Biochemist: The target is RNA 2',3'-cyclic phosphodiesterase from Rheinheimera: MHWPGGDCRLFVGVGLSAAQQQQMAAVLATLPAALKPVPLQNLHLTLRFLGQSSESQARQLWALLAAATLPAFSVRLDELLCWPGPEVLCLAGAVSDPALQKLDKVIEQAAVQAAYPAPQHQLHPHVTLARHARQLPEPPITVPLLQLQPDQLHLYQSVSTPAGVRYPILASLPLQPVYSV

The starting minibinder is: QDPRMRVLSYPTEDGEIRQAVSVPKKEAEKYAKLVEDLKIPFEVAGAMIKNGEQYEILAAEDAYYMLKELKKQ

In silico complex, binder last:
Amino acid sequence: MHWPGGDCRLFVGVGLSAAQQQQMAAVLATLPAALKPVPLQNLHLTLRFLGQSSESQARQLWALLAAATLPAFSVRLDELLCWPGPEVLCLAGAVSDPALQKLDKVIEQAAVQAAYPAPQHQLHPHVTLARHARQLPEPPITVPLLQLQPDQLHLYQSVSTPAGVRYPILASLPLQPVYSV
Amino acid sequence: QDPRMRVLSYPTEDGEIRQAVSVPKKEAEKYAKLVEDLKIPFEVAGAMIKNGEQYEILAAEDAYYMLKELKKQ
Repeated sequence: MHWPGGDCRLFVGVGLSAAQQQQMAAVLATLPAALKPVPLQNLHLTLRFLGQSSESQARQLWALLAAATLPAFSVRLDELLCWPGPEVLCLAGAVSDPALQKLDKVIEQAAVQAAYPAPQHQLHPHVTLARHARQLPEPPITVPLLQLQPDQLHLYQSVSTPAGVRYPILASLPLQPVYSV
Repeated sequence: QDPRMRVLSYPTEDGEIRQAVSVPKKEAEKYAKLVEDLKIPFEVAGAMIKNGEQYEILAAEDAYYMLKELKKQ
């Protein structure tokens, strides 16, 4: 893990494949001009927000995750959701794969052991598509089906820059395929 | 259970996690009146489309309690 110095704002999540980013580029191009699309490289699904973290706390968390079984999962994002308060448009889905439920618990247990607060709410899988959204698009867009099957878990940093927010990856761990008999 | 109603959560830009219940838009006025009668604080916080159907998103501090009460209908 390369640490950029000082305390960092962190989250644990997964990214989209290059093919999925291109699929989403076509969808984002159809959005009303008033919306601000998320840059393709910023598209992600957050599994656990960590907030401000010291280097020692982050390394403890990542060591715990590296020693755990991290099952690969599938999640179907088939809900187009608008939150006018925070002004976001996202694709969302329910947790239906038991592997994702297990991964969520593993991440929660590691975060608590690394002295992060216990989560107050259950995981709601979503990928933010655009900002400045105060209502669902009119006329309605075709809701894309985005099925994520990531092969890596990432430790993301959230960095505010004059050109916008960036999410550099500080570390990655492989997700392990779940084979049942 | 009604699979069309469930709890949603998301982080706000301020770092808060908000919780809400999705309800079918066609029945949203009925469910809002029920929640008002139960004196559960809520607001209409969003909208959703799934499978061609529209939903209203009702935000509440205790969305699981609100969902439990709504499912009694």

Structural biologist: All structures and binding effects here are computed predictions, not measurements.

Biochemist: The first trial is Arg6→Lys/Tyr10→Leu. The binder's loop residue Arg6 forms a salt bridge with target Glu79, hydrogen-bonds to His124 and touches Ala94. Its Tyr10, in strand 1, rests against target Trp83. Is this an upgrade?

Structural biologist: No, it's a large predicted downgrade, with no reliable docking. Lysine keeps the charge but offers fewer hydrogen bonds, though either swap could be responsible.

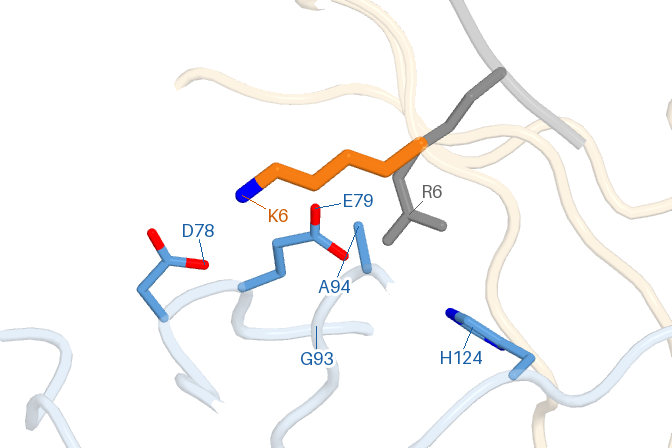
Arg6→Lys near target Glu79 and His124, with the old side chain gray, the new one orange and target residues blue. Dashes in these pictures mark polar contacts in a single prediction; the text counts only contacts that most of the models share.

Biochemist: Evaluate Arg6→Met/Gly46→Ser. Arg6 has those same partners, while Gly46, in strand 3, grazes target Cys82, Trp83 and Pro84.

Structural biologist: Predicted affinity decreases sharply, and the binder's placement becomes uncertain. Methionine cannot form the salt bridge, and serine may crowd the strand; their effects can't be separated.

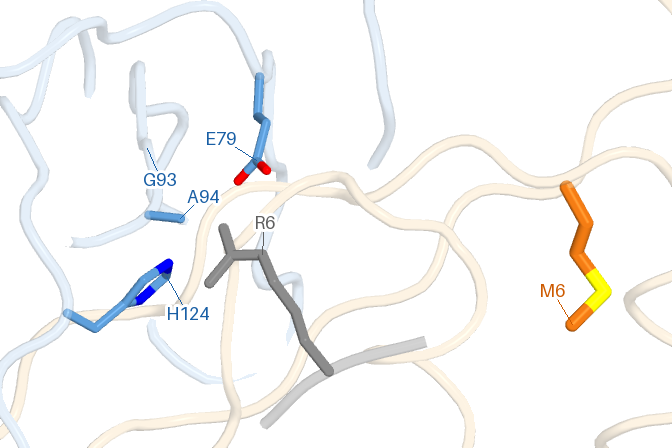
Arg6→Met near target Glu79, Ala94 and His124.

Biochemist: Ile49, in strand 3, pairs its backbone with target Leu80 and leans on Leu136. Is Ile49→Val predicted to bind better or worse than the parent?

Structural biologist: Much worse, the prediction says, with no convincing complex. Valine is just one carbon smaller, so that extra reach toward target Leu136 may matter.

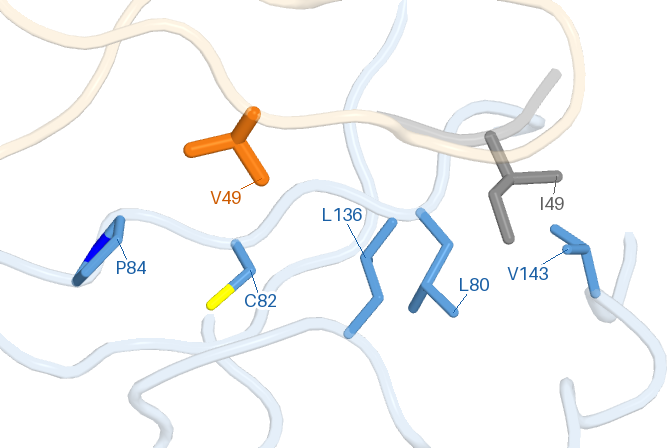
Ile49→Val near target Leu80, Leu136 and Val143.

Biochemist: Which way does computed affinity move with Tyr10→Gln, at the contact with target Trp83?

Structural biologist: Steeply downward in the model, which finds no dependable pose. A polar amide is probably a poor partner for that broad indole ring.

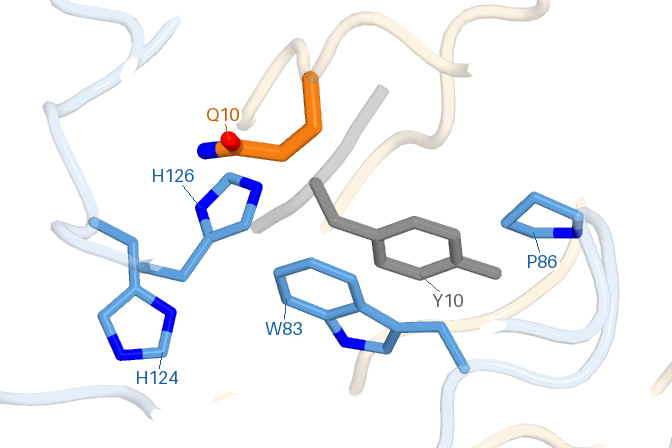
Tyr10→Gln near target Trp83, Pro86 and His126.

Biochemist: Is Tyr10→Trp/Gln19→Leu an upgrade? Tyr10 meets target Trp83, and Gln19, in strand 2, touches and hydrogen-bonds to target His121.

Structural biologist: No, a major computed downgrade, again without a trustworthy pose. Tryptophan may be too bulky, or the hydrogen bond that leucine cannot make may be missed.

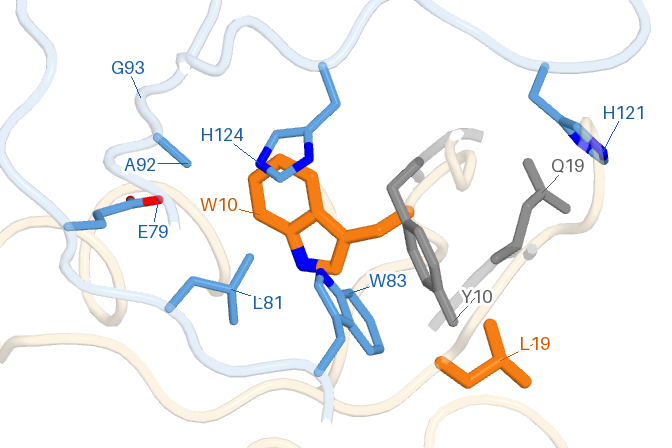
Tyr10→Trp/Gln19→Leu near target Trp83, His121 and His124.

Biochemist: Assess Lys50→Gln. This strand 3 lysine lies against target Glu79 and forms a salt bridge with it.

Structural biologist: Modelled affinity decreases. Gln50 touches target Asp78 and Glu79 and hydrogen-bonds to Asp78, but that apparently doesn't repay a salt bridge lost with no other charge stepping in.

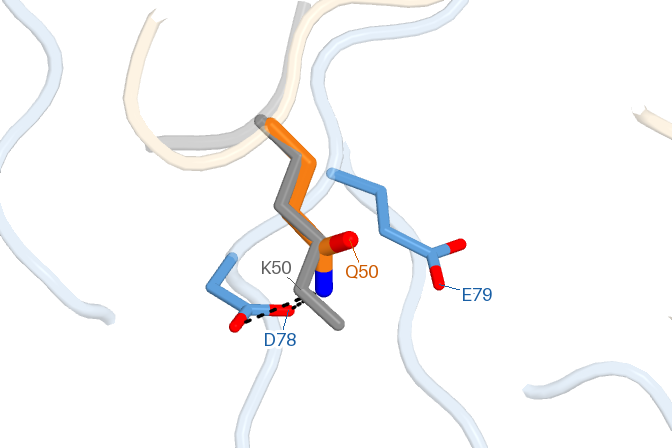
Lys50→Gln beside target Asp78 and Glu79.

Biochemist: Is Arg6→Lys/Ile17→Ser expected to bind better or worse? Arg6 links target Glu79 and His124, while Ile17, in strand 2, contacts target His121 and makes a backbone hydrogen bond to it.

Structural biologist: It's expected to be far worse, with no settled binding mode. Serine removes nonpolar surface and lysine alters the hydrogen bonding, so the blame is unclear.

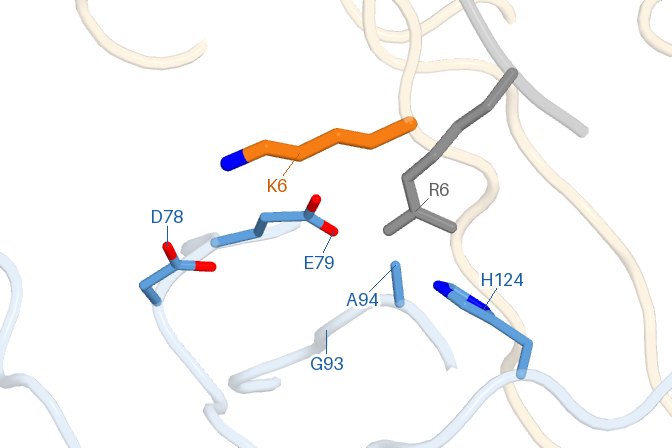
Arg6→Lys near target Asp78, Glu79 and His124.

Biochemist: Pro11, in strand 1, only brushes target His126. Where does modelled affinity go with Pro11→Ile?

Structural biologist: Strongly upward in the prediction, making this the new parent. Ile11 lies against target Phe49, and binder Tyr10 gains contacts with Val88 and His126, plus a hydrogen bond to Thr128. Binder Gln19 and Ala45 loosen from target His121 and Trp83, respectively. Isoleucine probably supplies hydrophobic reach and suits a strand better than proline.

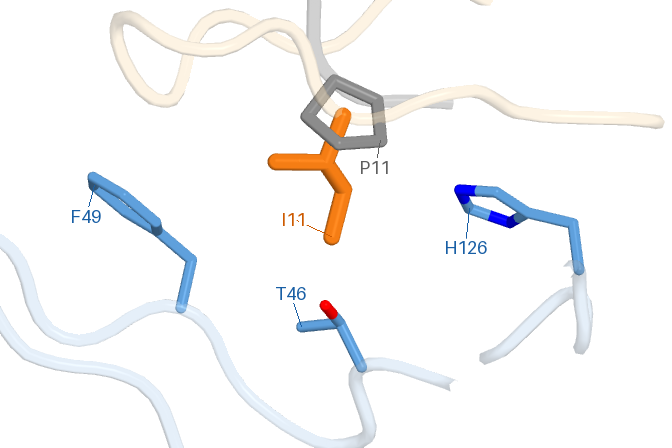
Pro11→Ile near target Thr46, Phe49 and His126.

Biochemist: Ile17 still rests on target His121. Is Ile17→Ser alone an upgrade?

Structural biologist: No, a severe predicted downgrade, and the docking becomes unreliable. Serine is presumably too small and polar to cover the histidine ring. This swap might also account for the earlier result with Arg6→Lys.

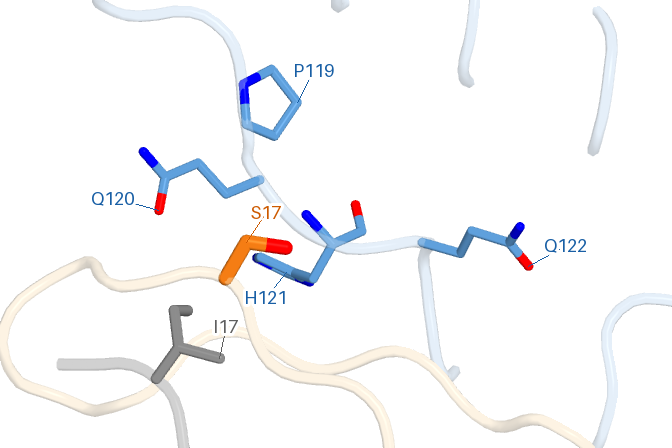
Ile17→Ser near target Gln120, His121 and Gln122.

Biochemist: Evaluate Gln19→Glu/Tyr31→Leu. Gln19 now skims target Trp83, Gln120 and His121; Tyr31, in helix 1, has no lasting target contact.

Structural biologist: Computed affinity decreases greatly. Glu19 touches target His121 and Leu31 stays off the interface. Binder Leu8 loses target Leu81, and binder Tyr10 loses Val88 and His126. The added charge or a disturbed binder fold could be responsible; the contacts don't say which.

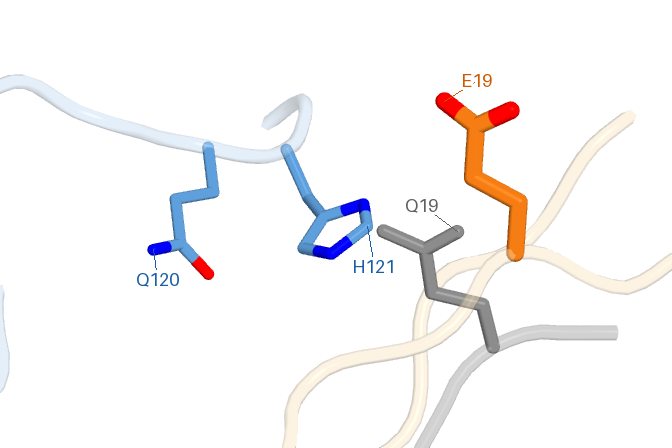
Gln19→Glu beside target Gln120 and His121.

Biochemist: Is Leu8→Met/Asn51→Phe predicted to bind better or worse? Leu8, in strand 1, sits against target Leu81, Trp83 and His124, and loop residue Asn51 grazes target Asp78.

Structural biologist: Far worse by prediction, with no credible pose. A longer chain at position 8 may fit badly, or phenylalanine may be unwelcome beside an acid.

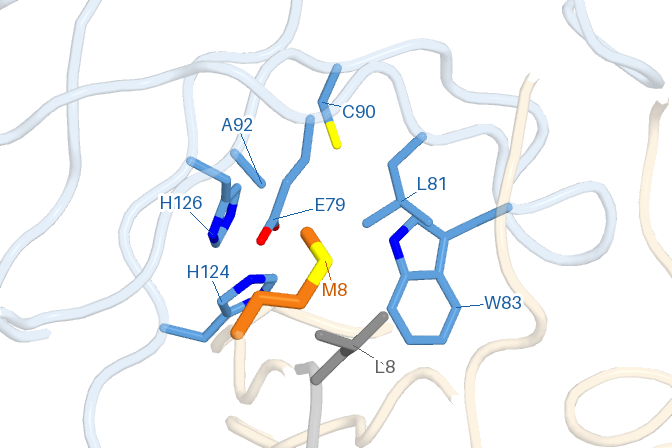
Leu8→Met near target Leu81, Trp83 and His124.

Biochemist: Which direction does predicted affinity take with Leu8→Ala/Lys50→Tyr? Leu8 has those three partners, and Lys50 touches target Asp78 and Glu79, forming a salt bridge with the latter.

Structural biologist: Upward in the model, so both swaps join the parent. Ala8 keeps only target Trp83, Tyr50 lies across both acids, and binder Arg4 gains salt bridges to both. That replacement charge pairing may explain why losing lysine is tolerated here but not with Lys50→Gln. Neither swap can claim the gain alone.

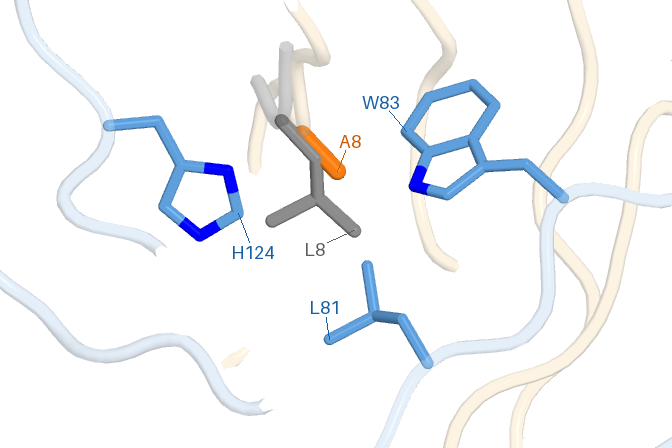
Leu8→Ala near target Leu81, Trp83 and His124.

Biochemist: Is Ser9→Arg/Met48→Pro an upgrade? Binder Ser9, in strand 1, makes a backbone hydrogen bond to target His124, and Met48, in strand 3, covers target Glu79 and Leu81.

Structural biologist: No, it's a steep predicted downgrade, leaving the placement unresolved. Proline could distort the strand that pairs with the target, though arginine's bulk may also interfere.

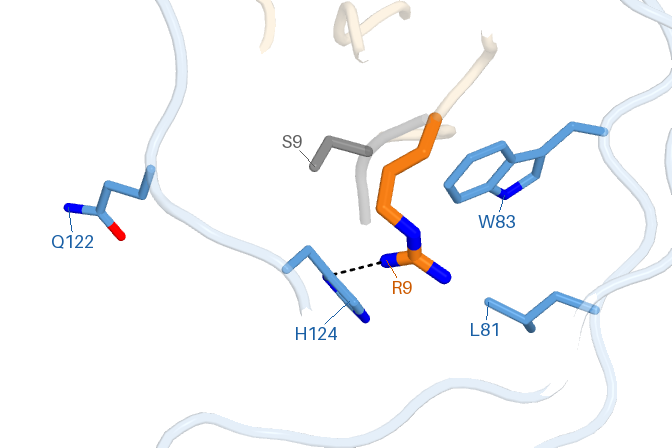
Ser9→Arg near target Gln122 and His124.

Biochemist: Assess Arg4→Lys/Ala45→Asn. Loop residue Arg4 bridges target Asp78 and Glu79, while Ala45, in strand 3, lightly touches target Cys82, Trp83 and Pro84.

Structural biologist: Expected affinity decreases substantially. Lys4 holds no steady contact, and Asn45 merely brushes target Pro84 and Gly85. Arginine's forked tip probably spans two acids better than lysine's amine, but the asparagine may contribute too.

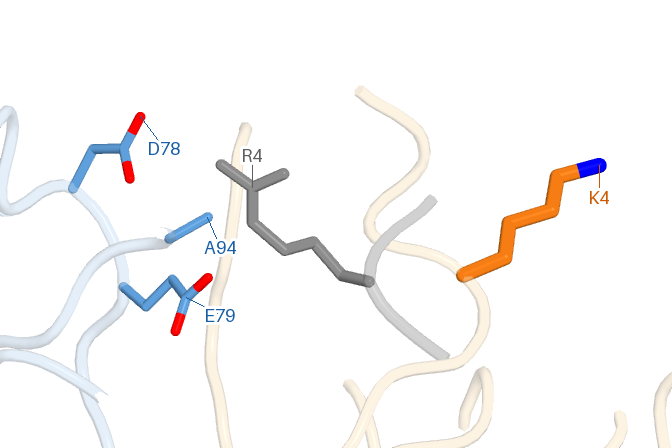
Arg4→Lys near target Asp78 and Glu79.

Biochemist: Is Tyr10→Leu/Ile57→Leu expected to bind better or worse? Tyr10 now touches target Trp83, Pro86, Val88 and His126 and hydrogen-bonds to Thr128. Ile57, in strand 4, also meets target Trp83.

Structural biologist: Better, the model predicts, and this becomes the parent. Both leucines contact target Trp83, and Leu10 keeps Pro86 and Val88. Binder Ile11 gains contacts with target Thr46 and His126, including a backbone hydrogen bond to His126. The smaller Leu10 may let the strand settle closer, though Leu57 could share the credit. The first trial also had Leu10, but alongside Lys6 and Pro11, so context seems to matter.

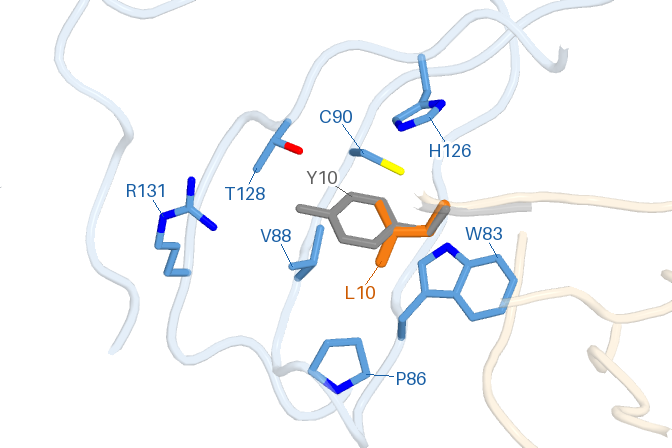
Tyr10→Leu near target Trp83, Pro86, Val88 and His126.

Biochemist: Which way does computed affinity move with Ile11→Leu/Ala47→Leu? Ile11 touches target Thr46, Phe49 and His126. Ala47, in strand 3, pairs its backbone with target Cys82 and contacts Leu136.

Structural biologist: Downward in the prediction, so the parent stays. Leu47 retains alanine's contacts, while Leu11 stops packing against target His126 but keeps the backbone hydrogen bond. Binder Ser9 and Leu57 gain target His124 and Leu81, respectively, but binder Glu13 loses Val165 and binder Tyr64 loses His121 and a hydrogen bond to Gln122. Either leucine may shift the fit.

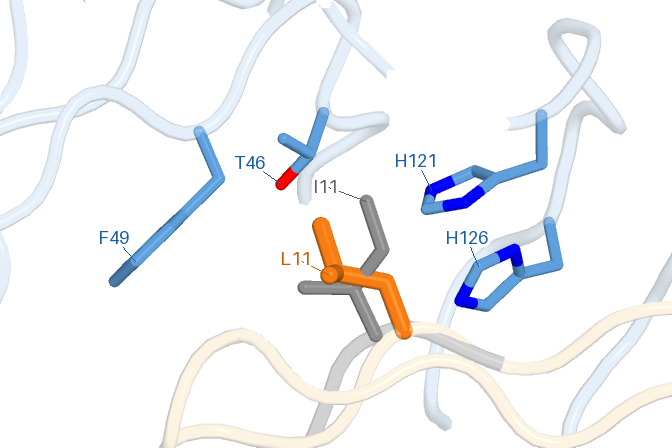
Ile11→Leu near target Thr46, Phe49 and His126.

Biochemist: Which design is best overall?

Structural biologist: The one carrying Leu8→Ala/Tyr10→Leu/Pro11→Ile/Lys50→Tyr/Ile57→Leu, predicted to bind far better than the start, with a confidently modelled interface: QDPRMRVASLITEDGEIRQAVSVPKKEAEKYAKLVEDLKIPFEVAGAMIYNGEQYELLAAEDAYYMLKELKKQ

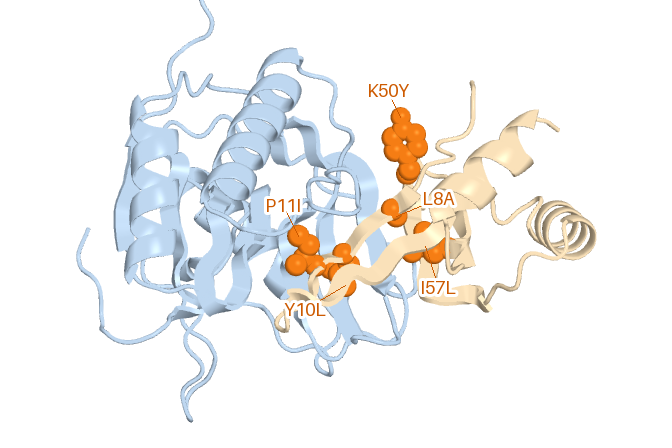
The final complex, with the target pale blue, the binder pale orange and side chains differing from the start as orange spheres.

Biochemist: What does this target want from a binder?

Structural biologist: The predictions favor backbone hydrogen bonds along two stretches: binder Ala47 and Ile49 to target Cys82 and Leu80, and binder Ser9 and Ile11 to target His124 and His126. They favor nonpolar side chains around target Trp83, here binder Ala8, Leu10, Ala20 and Leu57, and isoleucines at binder positions 11, 17 and 49, against target Phe49, His121 and Leu136, respectively.

Binder Arg4 and Arg6, alongside Tyr50, suit the target's acidic Asp78–Glu79 patch, while binder Glu13 pairs with target Arg131. The predictions disfavor glutamine at binder position 10, shrinking Ile17 or Ile49, and removing Lys50's charge without a replacement. Exchanging either arginine or putting proline into strand 3 also looks risky, though that evidence comes only from paired swaps.